Q: The target is a bacterial CheW-like domain-containing protein.

Target sequence: MPYPSTDDTMRKLALFESGNLLCGLDIAHVQEINKNIAVTVVHRAPEYVRGVINLRGEIVTVVDLRTKFGFEPLAQDAEAQIVIVKQGDENIGLLVDTVSDVVVADAKDIEPPPSNLAGGISHFFKGIYKLEHGLVAILNLDELISGELTNNR

Starting minibinder: MTKQEKKAKKAFKKFLKLIKKFAKLLEKGEIDKKSELAKDVVKAYKYFMREERKLGNDEEFYKKMKEYEKEFDKYANLIFILLISQ

A: All structures and binding outcomes here are computed, not measured.

Q: The first mutant changes binder Tyr68 to Leu and Phe80 to Ala. What happens?

A: Tyr68 grazes target His133, while Phe80 nestles among target Pro114, Leu117, Phe125, Ile128 and Ala137. Predicted binding is far weaker, and no reliable pose emerges. Emptying that hydrophobic pocket is a plausible cause, though neither substitution is tested alone.

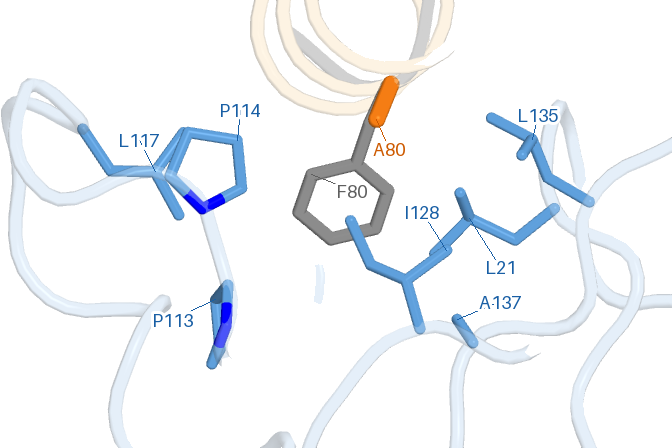
Binder Phe80 to Ala, overlaid on the earlier pose, with the old side chain gray, the new orange, and target residues including Pro114 and Ile128 blue. The close-ups each come from a single predicted structure, whose polar contacts are dashed; the text goes by what most predictions agree on, which may be fewer bonds.

Q: What about Phe12 to Gln with Ala76 to Asp?

A: Phe12 rests against target His133, and Ala76 against target Lys130. This mutant is less likely to bind, by the model. Its placement is uncertain, so contacts cannot explain why.

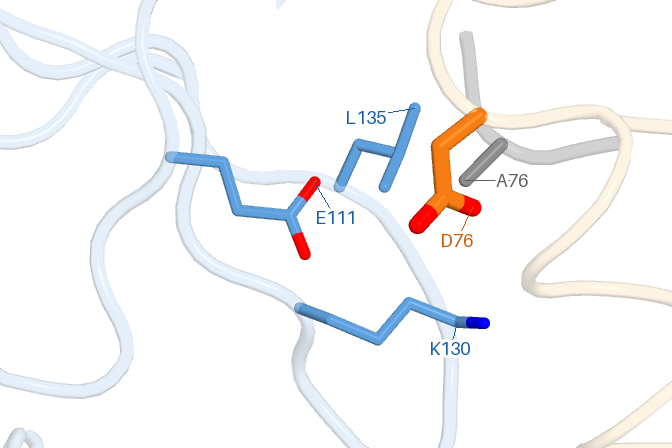
Binder Ala76 to Asp, near target Glu111, Lys130 and Leu135.

Q: And Phe48 to Gln with Gln86 to His?

A: Phe48 lies against target His133; Gln86 brushes target Asn20 and Phe71. The pair is predicted to bind more weakly. Binder Gln48 and Glu52 hydrogen-bond to target His133, and the His86 backbone to target Asn20, but these bonds may not repay the lost aromatic packing.

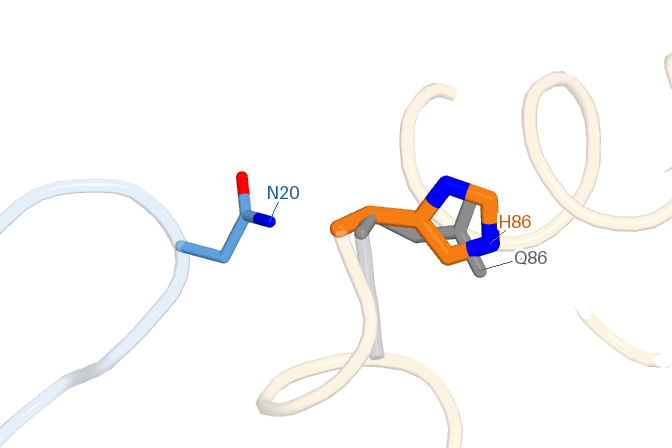
Binder Gln86 to His, beside target Asn20.

Q: How do Tyr45 to Asn and Tyr68 to Leu fare?

A: Tyr45 covers target Gly134 and hydrogen-bonds to the neighboring Leu135 backbone; Tyr68 skims target His133. Predicted binding weakens. Neither replacement holds a steady contact, and asparagine is probably too short to reach that strand.

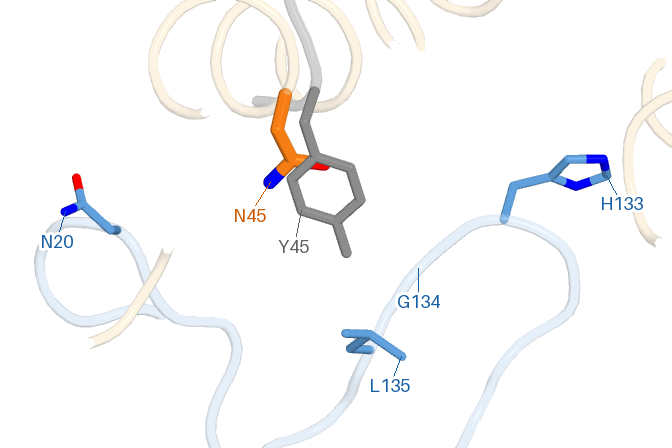
Binder Tyr45 to Asn, near target Gly134 and Leu135.

Q: What does Ile81 to His do alone?

A: Ile81 leans on target Pro114. The mutant is far less likely to bind, by the model, and has no dependable pose. A polar ring probably suits this nonpolar loop contact poorly.

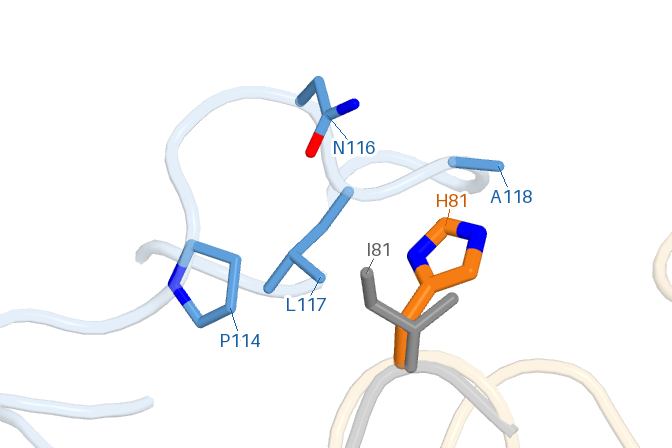
Binder Ile81 to His, near target Pro114 and Leu117.

Q: What about Glu69 to Gln with Phe72 to Tyr?

A: Glu69 just reaches target Glu132 and His133; Phe72 spans target His133, Gly134 and Leu135. Predicted binding is weaker. Gln69 stays marginal and Tyr72 keeps only Gly134, perhaps because its hydroxyl displaces the ring.

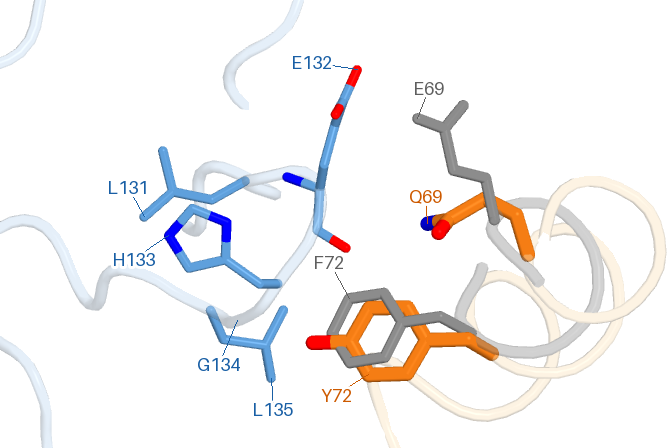
Binder Phe72 to Tyr and Glu69 to Gln, along target Leu131 through Leu135.

Q: And Met49 to Arg with Glu69 to Arg?

A: Met49, on helix 2, contacts target Gly134; Glu69, on helix 3, grazes target Glu132 and His133. This mutant is predicted to bind more tightly and replaces the starting design as the baseline. Arg49 keeps the Gly134 contact, and Arg69 forms a salt bridge with Glu132. Turning like charges into opposite ones plausibly helps, though either substitution could contribute.

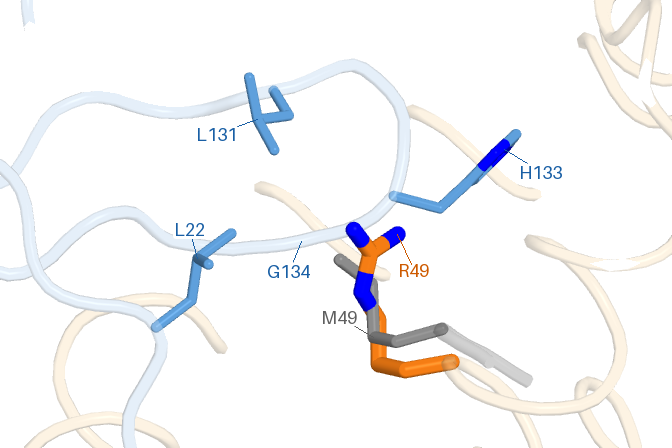
Binder Met49 to Arg, near target Leu22 and Gly134.

Q: What follows from Lys46 to Leu and Ala76 to His?

A: Lys46 touches and hydrogen-bonds to target Asn20; Ala76 meets target Lys130. Predicted binding is stronger, so both substitutions join the baseline. Leu46 still touches Asn20, without the bond. His76 keeps Lys130 and hydrogen-bonds to the target backbone at Leu131 and Gly134, which may anchor helix 3.

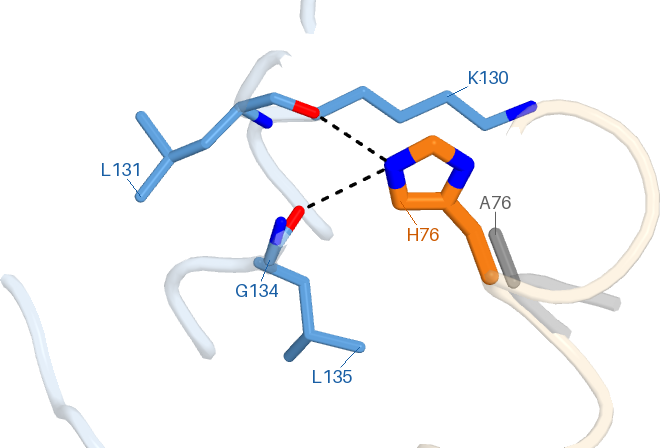
Binder Ala76 to His, near target Lys130, Leu131 and Gly134.

Q: How about Arg49 to Asn with Leu83 to Phe?

A: Arg49 now only brushes target Leu22. Leu83 fits against target Asn20 and Leu21, its backbone hydrogen-bonding to Asn20. Predicted binding is much weaker, with no trustworthy pose. The larger ring may crowd this spot, although losing arginine could also matter.

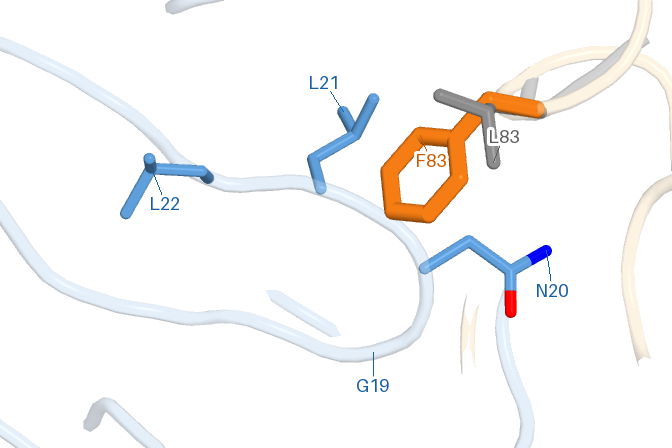
Binder Leu83 to Phe, overlaid on the earlier pose, near target Asn20 and Leu21.

Q: And Leu83 to Val with Met65 to Val?

A: Leu83 sits as before; Met65 contacts target His133 through packing and a backbone hydrogen bond. The mutant is predicted to bind far more weakly. Val83 preserves leucine's contacts, while Val65 hardly reaches His133. Valine's shorter reach and lower helix propensity could hurt at either site.

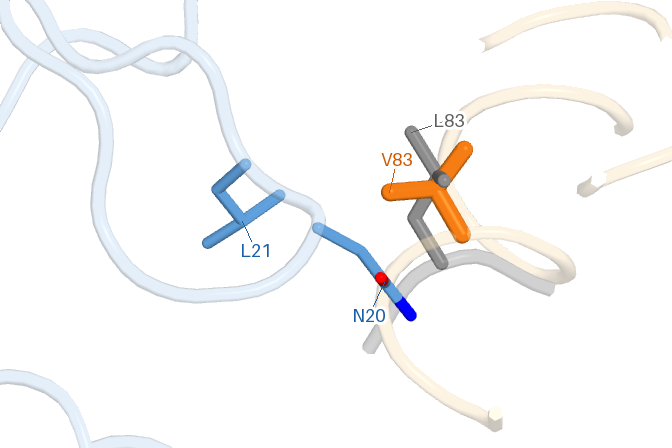
Binder Leu83 to Val, beside target Asn20 and Leu21.

Q: What does Phe15 to Leu do?

A: Phe15, on helix 1, has no lasting target contact. Binding is less likely, by the model. Leu15 also stays off the target, but other contacts shift both ways: binder Phe61 gains target His133 while binder Phe72 loses it. Altered packing within the binder may be responsible.

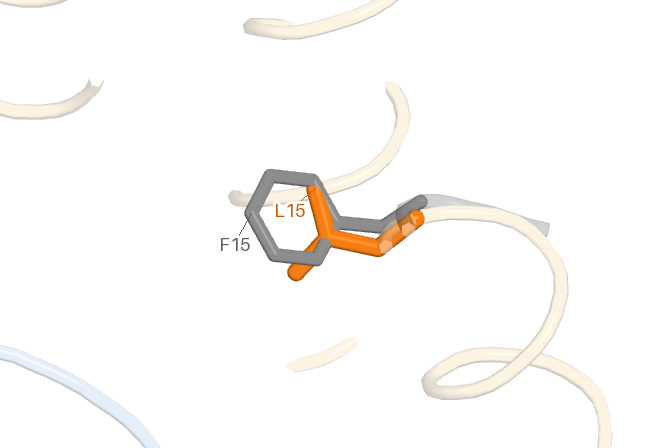
Binder Phe15 to Leu, with no target residue close enough to draw.

Q: What about reverting Arg49 to Met and His76 to Ala?

A: Arg49 skims target Leu22; His76 contacts target Lys130 and bonds to the nearby backbone. Predicted binding is weaker. Met49 regains target Gly134, and Ala76 keeps Lys130 without the hydrogen bonds, whose loss may contribute.

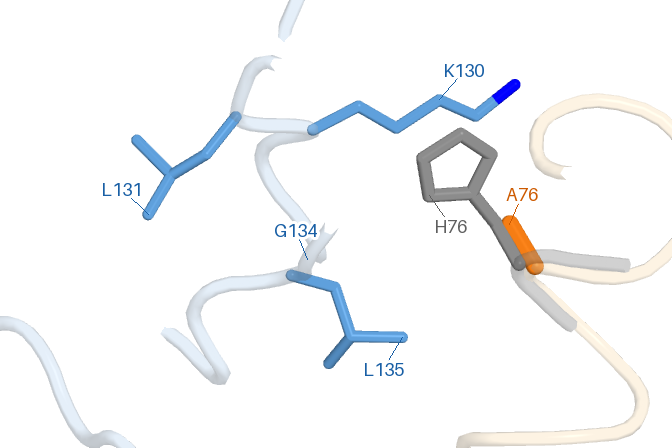
Binder His76 to Ala, near target Lys130, Leu131 and Gly134.

Q: And Leu46 to Gln with Arg49 to Thr?

A: Leu46 rests on target Asn20, with Arg49 at the edge of target Leu22. The model makes this mutant less likely to bind. Gln46 hydrogen-bonds to the Asn20 backbone, and Thr49 grazes target His133 and Gly134. Binder Phe80 loses target Leu135 and Ala137, suggesting a looser fit in the pocket.

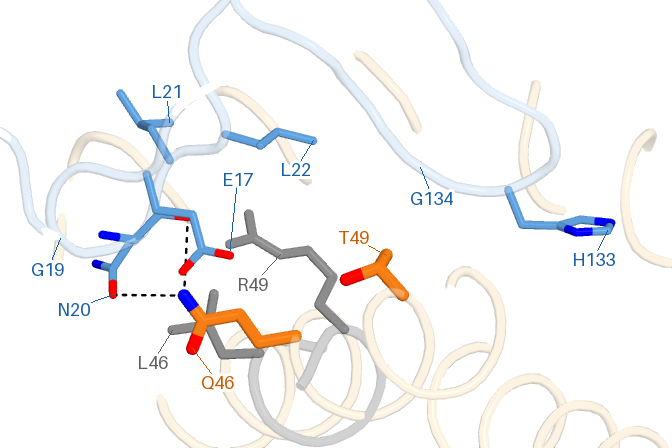
Binder Arg49 to Thr and Leu46 to Gln, near target Asn20, Leu22 and Gly134.

Q: How do Met65 to Leu and Ile81 to Phe fare?

A: Met65 touches and bonds to target His133; Ile81 now meets target Pro114 and Leu117. Predicted binding is far weaker. Leu65 keeps its packing but lacks the hydrogen bond, and Phe81 retains only Leu117. Either loss could matter.

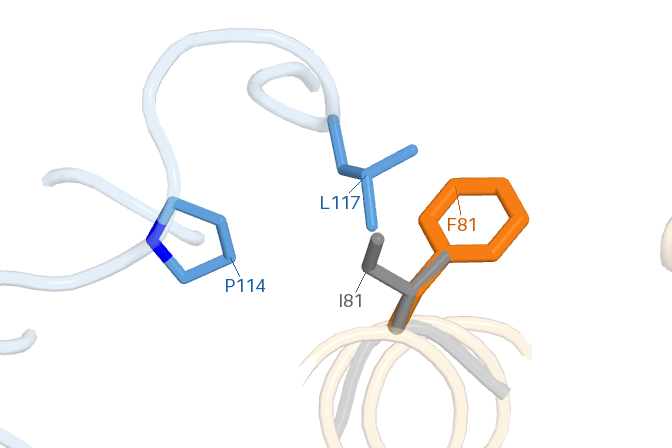
Binder Ile81 to Phe, beside target Pro114 and Leu117.

Q: What does Glu52 to Asn do?

A: Glu52, on helix 2, makes no steady target contact. The mutant is predicted to bind far more tightly and becomes the baseline. Asn52 settles against target His133. Binder Arg53 also reaches His133 and hydrogen-bonds to target Ser100, while binder Arg49 bonds to the target Asn20 backbone. Removing a negative charge may free these arginines to engage the target, outweighing some lost packing by binder Phe12, Phe72 and Phe80.

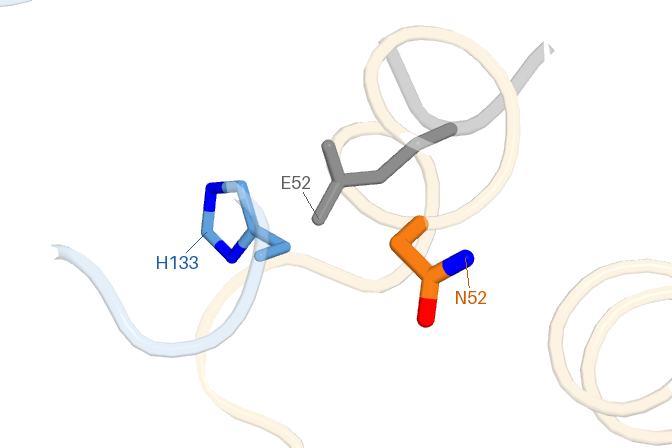
Binder Glu52 to Asn, beside target His133.

Q: What about Lys17 to Arg with Tyr62 to Lys?

A: Lys17 has no stable target partner; Tyr62 lies against target Glu132. Predicted binding weakens. Arg17 finds no partner either, and Lys62 touches Glu132 without a salt bridge. Binder Asn52 and Arg53 slip off target His133, which may explain the decline.

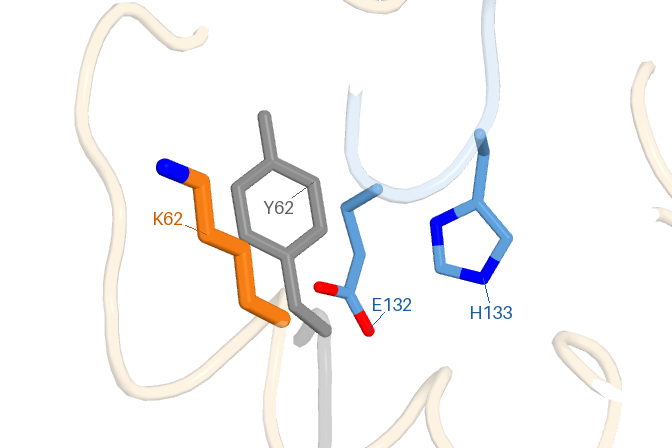
Binder Tyr62 to Lys, near target Glu132 and His133.

Q: And Lys43 to Glu with Ile84 to Leu?

A: Lys43 lacks a steady contact; Ile84 sits among target Leu21, Leu117, Ala118 and Ile121. This pair is predicted to bind more weakly. Glu43 stays unengaged, and Leu84 trades Ala118 for target Phe71 and Phe125. Binder Arg53 loses its bond to target Ser100, but the contacts give no clear cause.

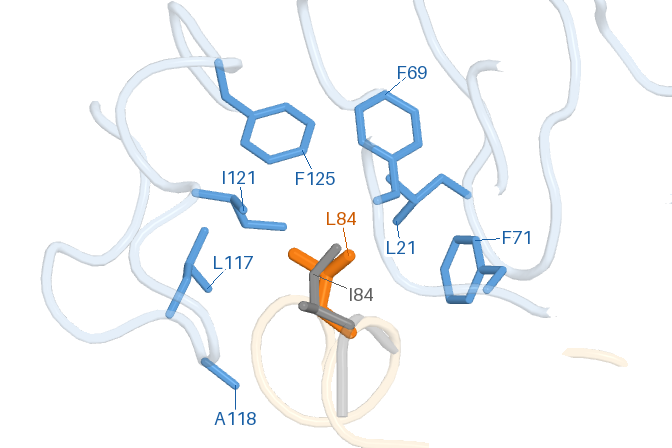
Binder Ile84 to Leu, among target Leu21, Phe71, Leu117, Ile121 and Phe125.

Q: How about Tyr45 to Leu with His76 to Arg?

A: Tyr45 holds target Gly134 and the Leu135 backbone. His76 now hydrogen-bonds to target Glu111 and touches target Lys130 and Leu135. Binding is far less likely, by the model. Leu45 loses steady contact, and Arg76 meets Glu111 and Leu135 without a salt bridge. The hydrogen bonds lost at both sites probably contribute.

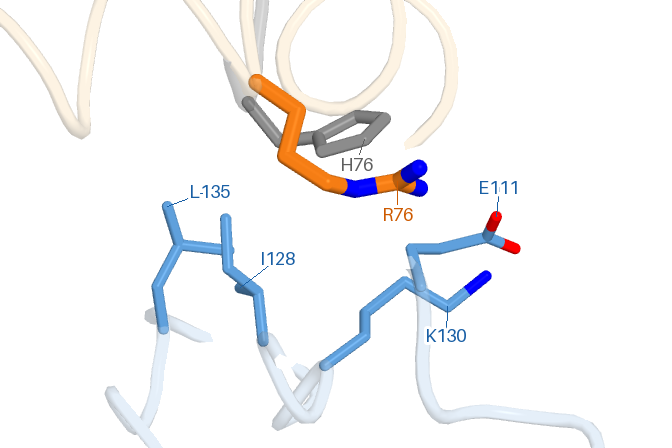
Binder His76 to Arg, near target Glu111, Lys130 and Leu135.

Q: And Phe48 to Ile with Arg49 to Met?

A: Phe48 presses on target His133; Arg49 contacts target Leu22 and bonds to the target Asn20 backbone. Predicted binding is much weaker. Ile48 scarcely reaches His133, and Met49 touches target Leu22 and Gly134 without that bond. Binder Arg53 and Asp73 also lose polar links, suggesting that the disturbance spreads.

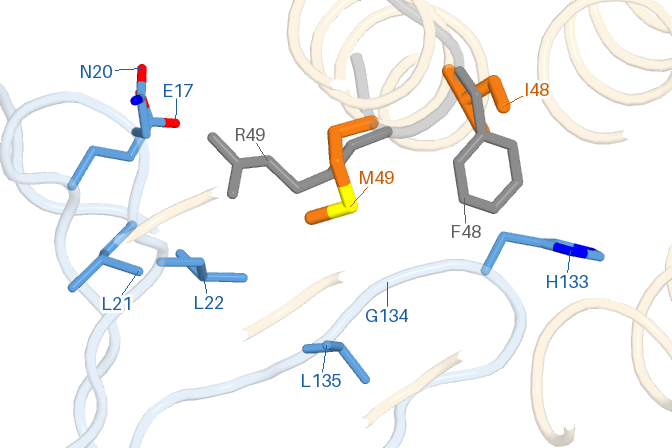
Binder Arg49 to Met and Phe48 to Ile, near target Asn20, Leu22 and His133.

Q: Which design comes out best?

A: The baseline carrying Lys46 to Leu, Met49 to Arg, Glu52 to Asn, Glu69 to Arg and Ala76 to His. It is predicted to bind far more tightly than the start, with a confidently modelled interface.

Final sequence: MTKQEKKAKKAFKKFLKLIKKFAKLLEKGEIDKKSELAKDVVKAYLYFRRENRKLGNDEEFYKKMKEYRKEFDKYHNLIFILLISQ

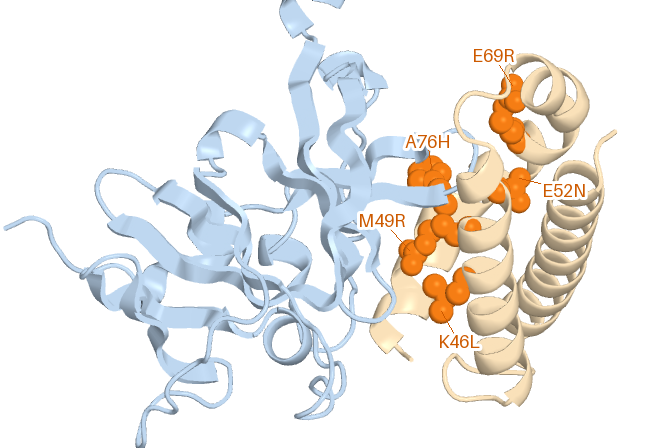
The whole final complex, with the target pale blue, the binder pale orange and side chains that differ from the start as orange spheres.

Q: What does this target want from a binder?

A: The predictions favor a hydrophobic end to helix 3: Phe80 in the pocket by target Phe125 and Ile128, Ile81 on target Pro114, and Leu83 and Ile84 against target Leu21. They also favor aromatic binder residues Tyr45, Phe48 and Phe72 along target His133 through Leu135.

Around these, the favored design pairs binder Arg53, Arg69 and Asp73 with the opposite charges of target Glu17, Glu132 and Lys130, respectively. Binder Arg49 and His76 supply hydrogen bonds, and neutral Asn52 beside target His133 is the only gain traced to a single substitution.

The predictions disfavor glutamate at binder position 52, histidine at 81 and leucine at 15, even though that last site lies off the interface. Removing the interface aromatics or resizing Leu83 also looks unfavorable, but that evidence comes from paired substitutions.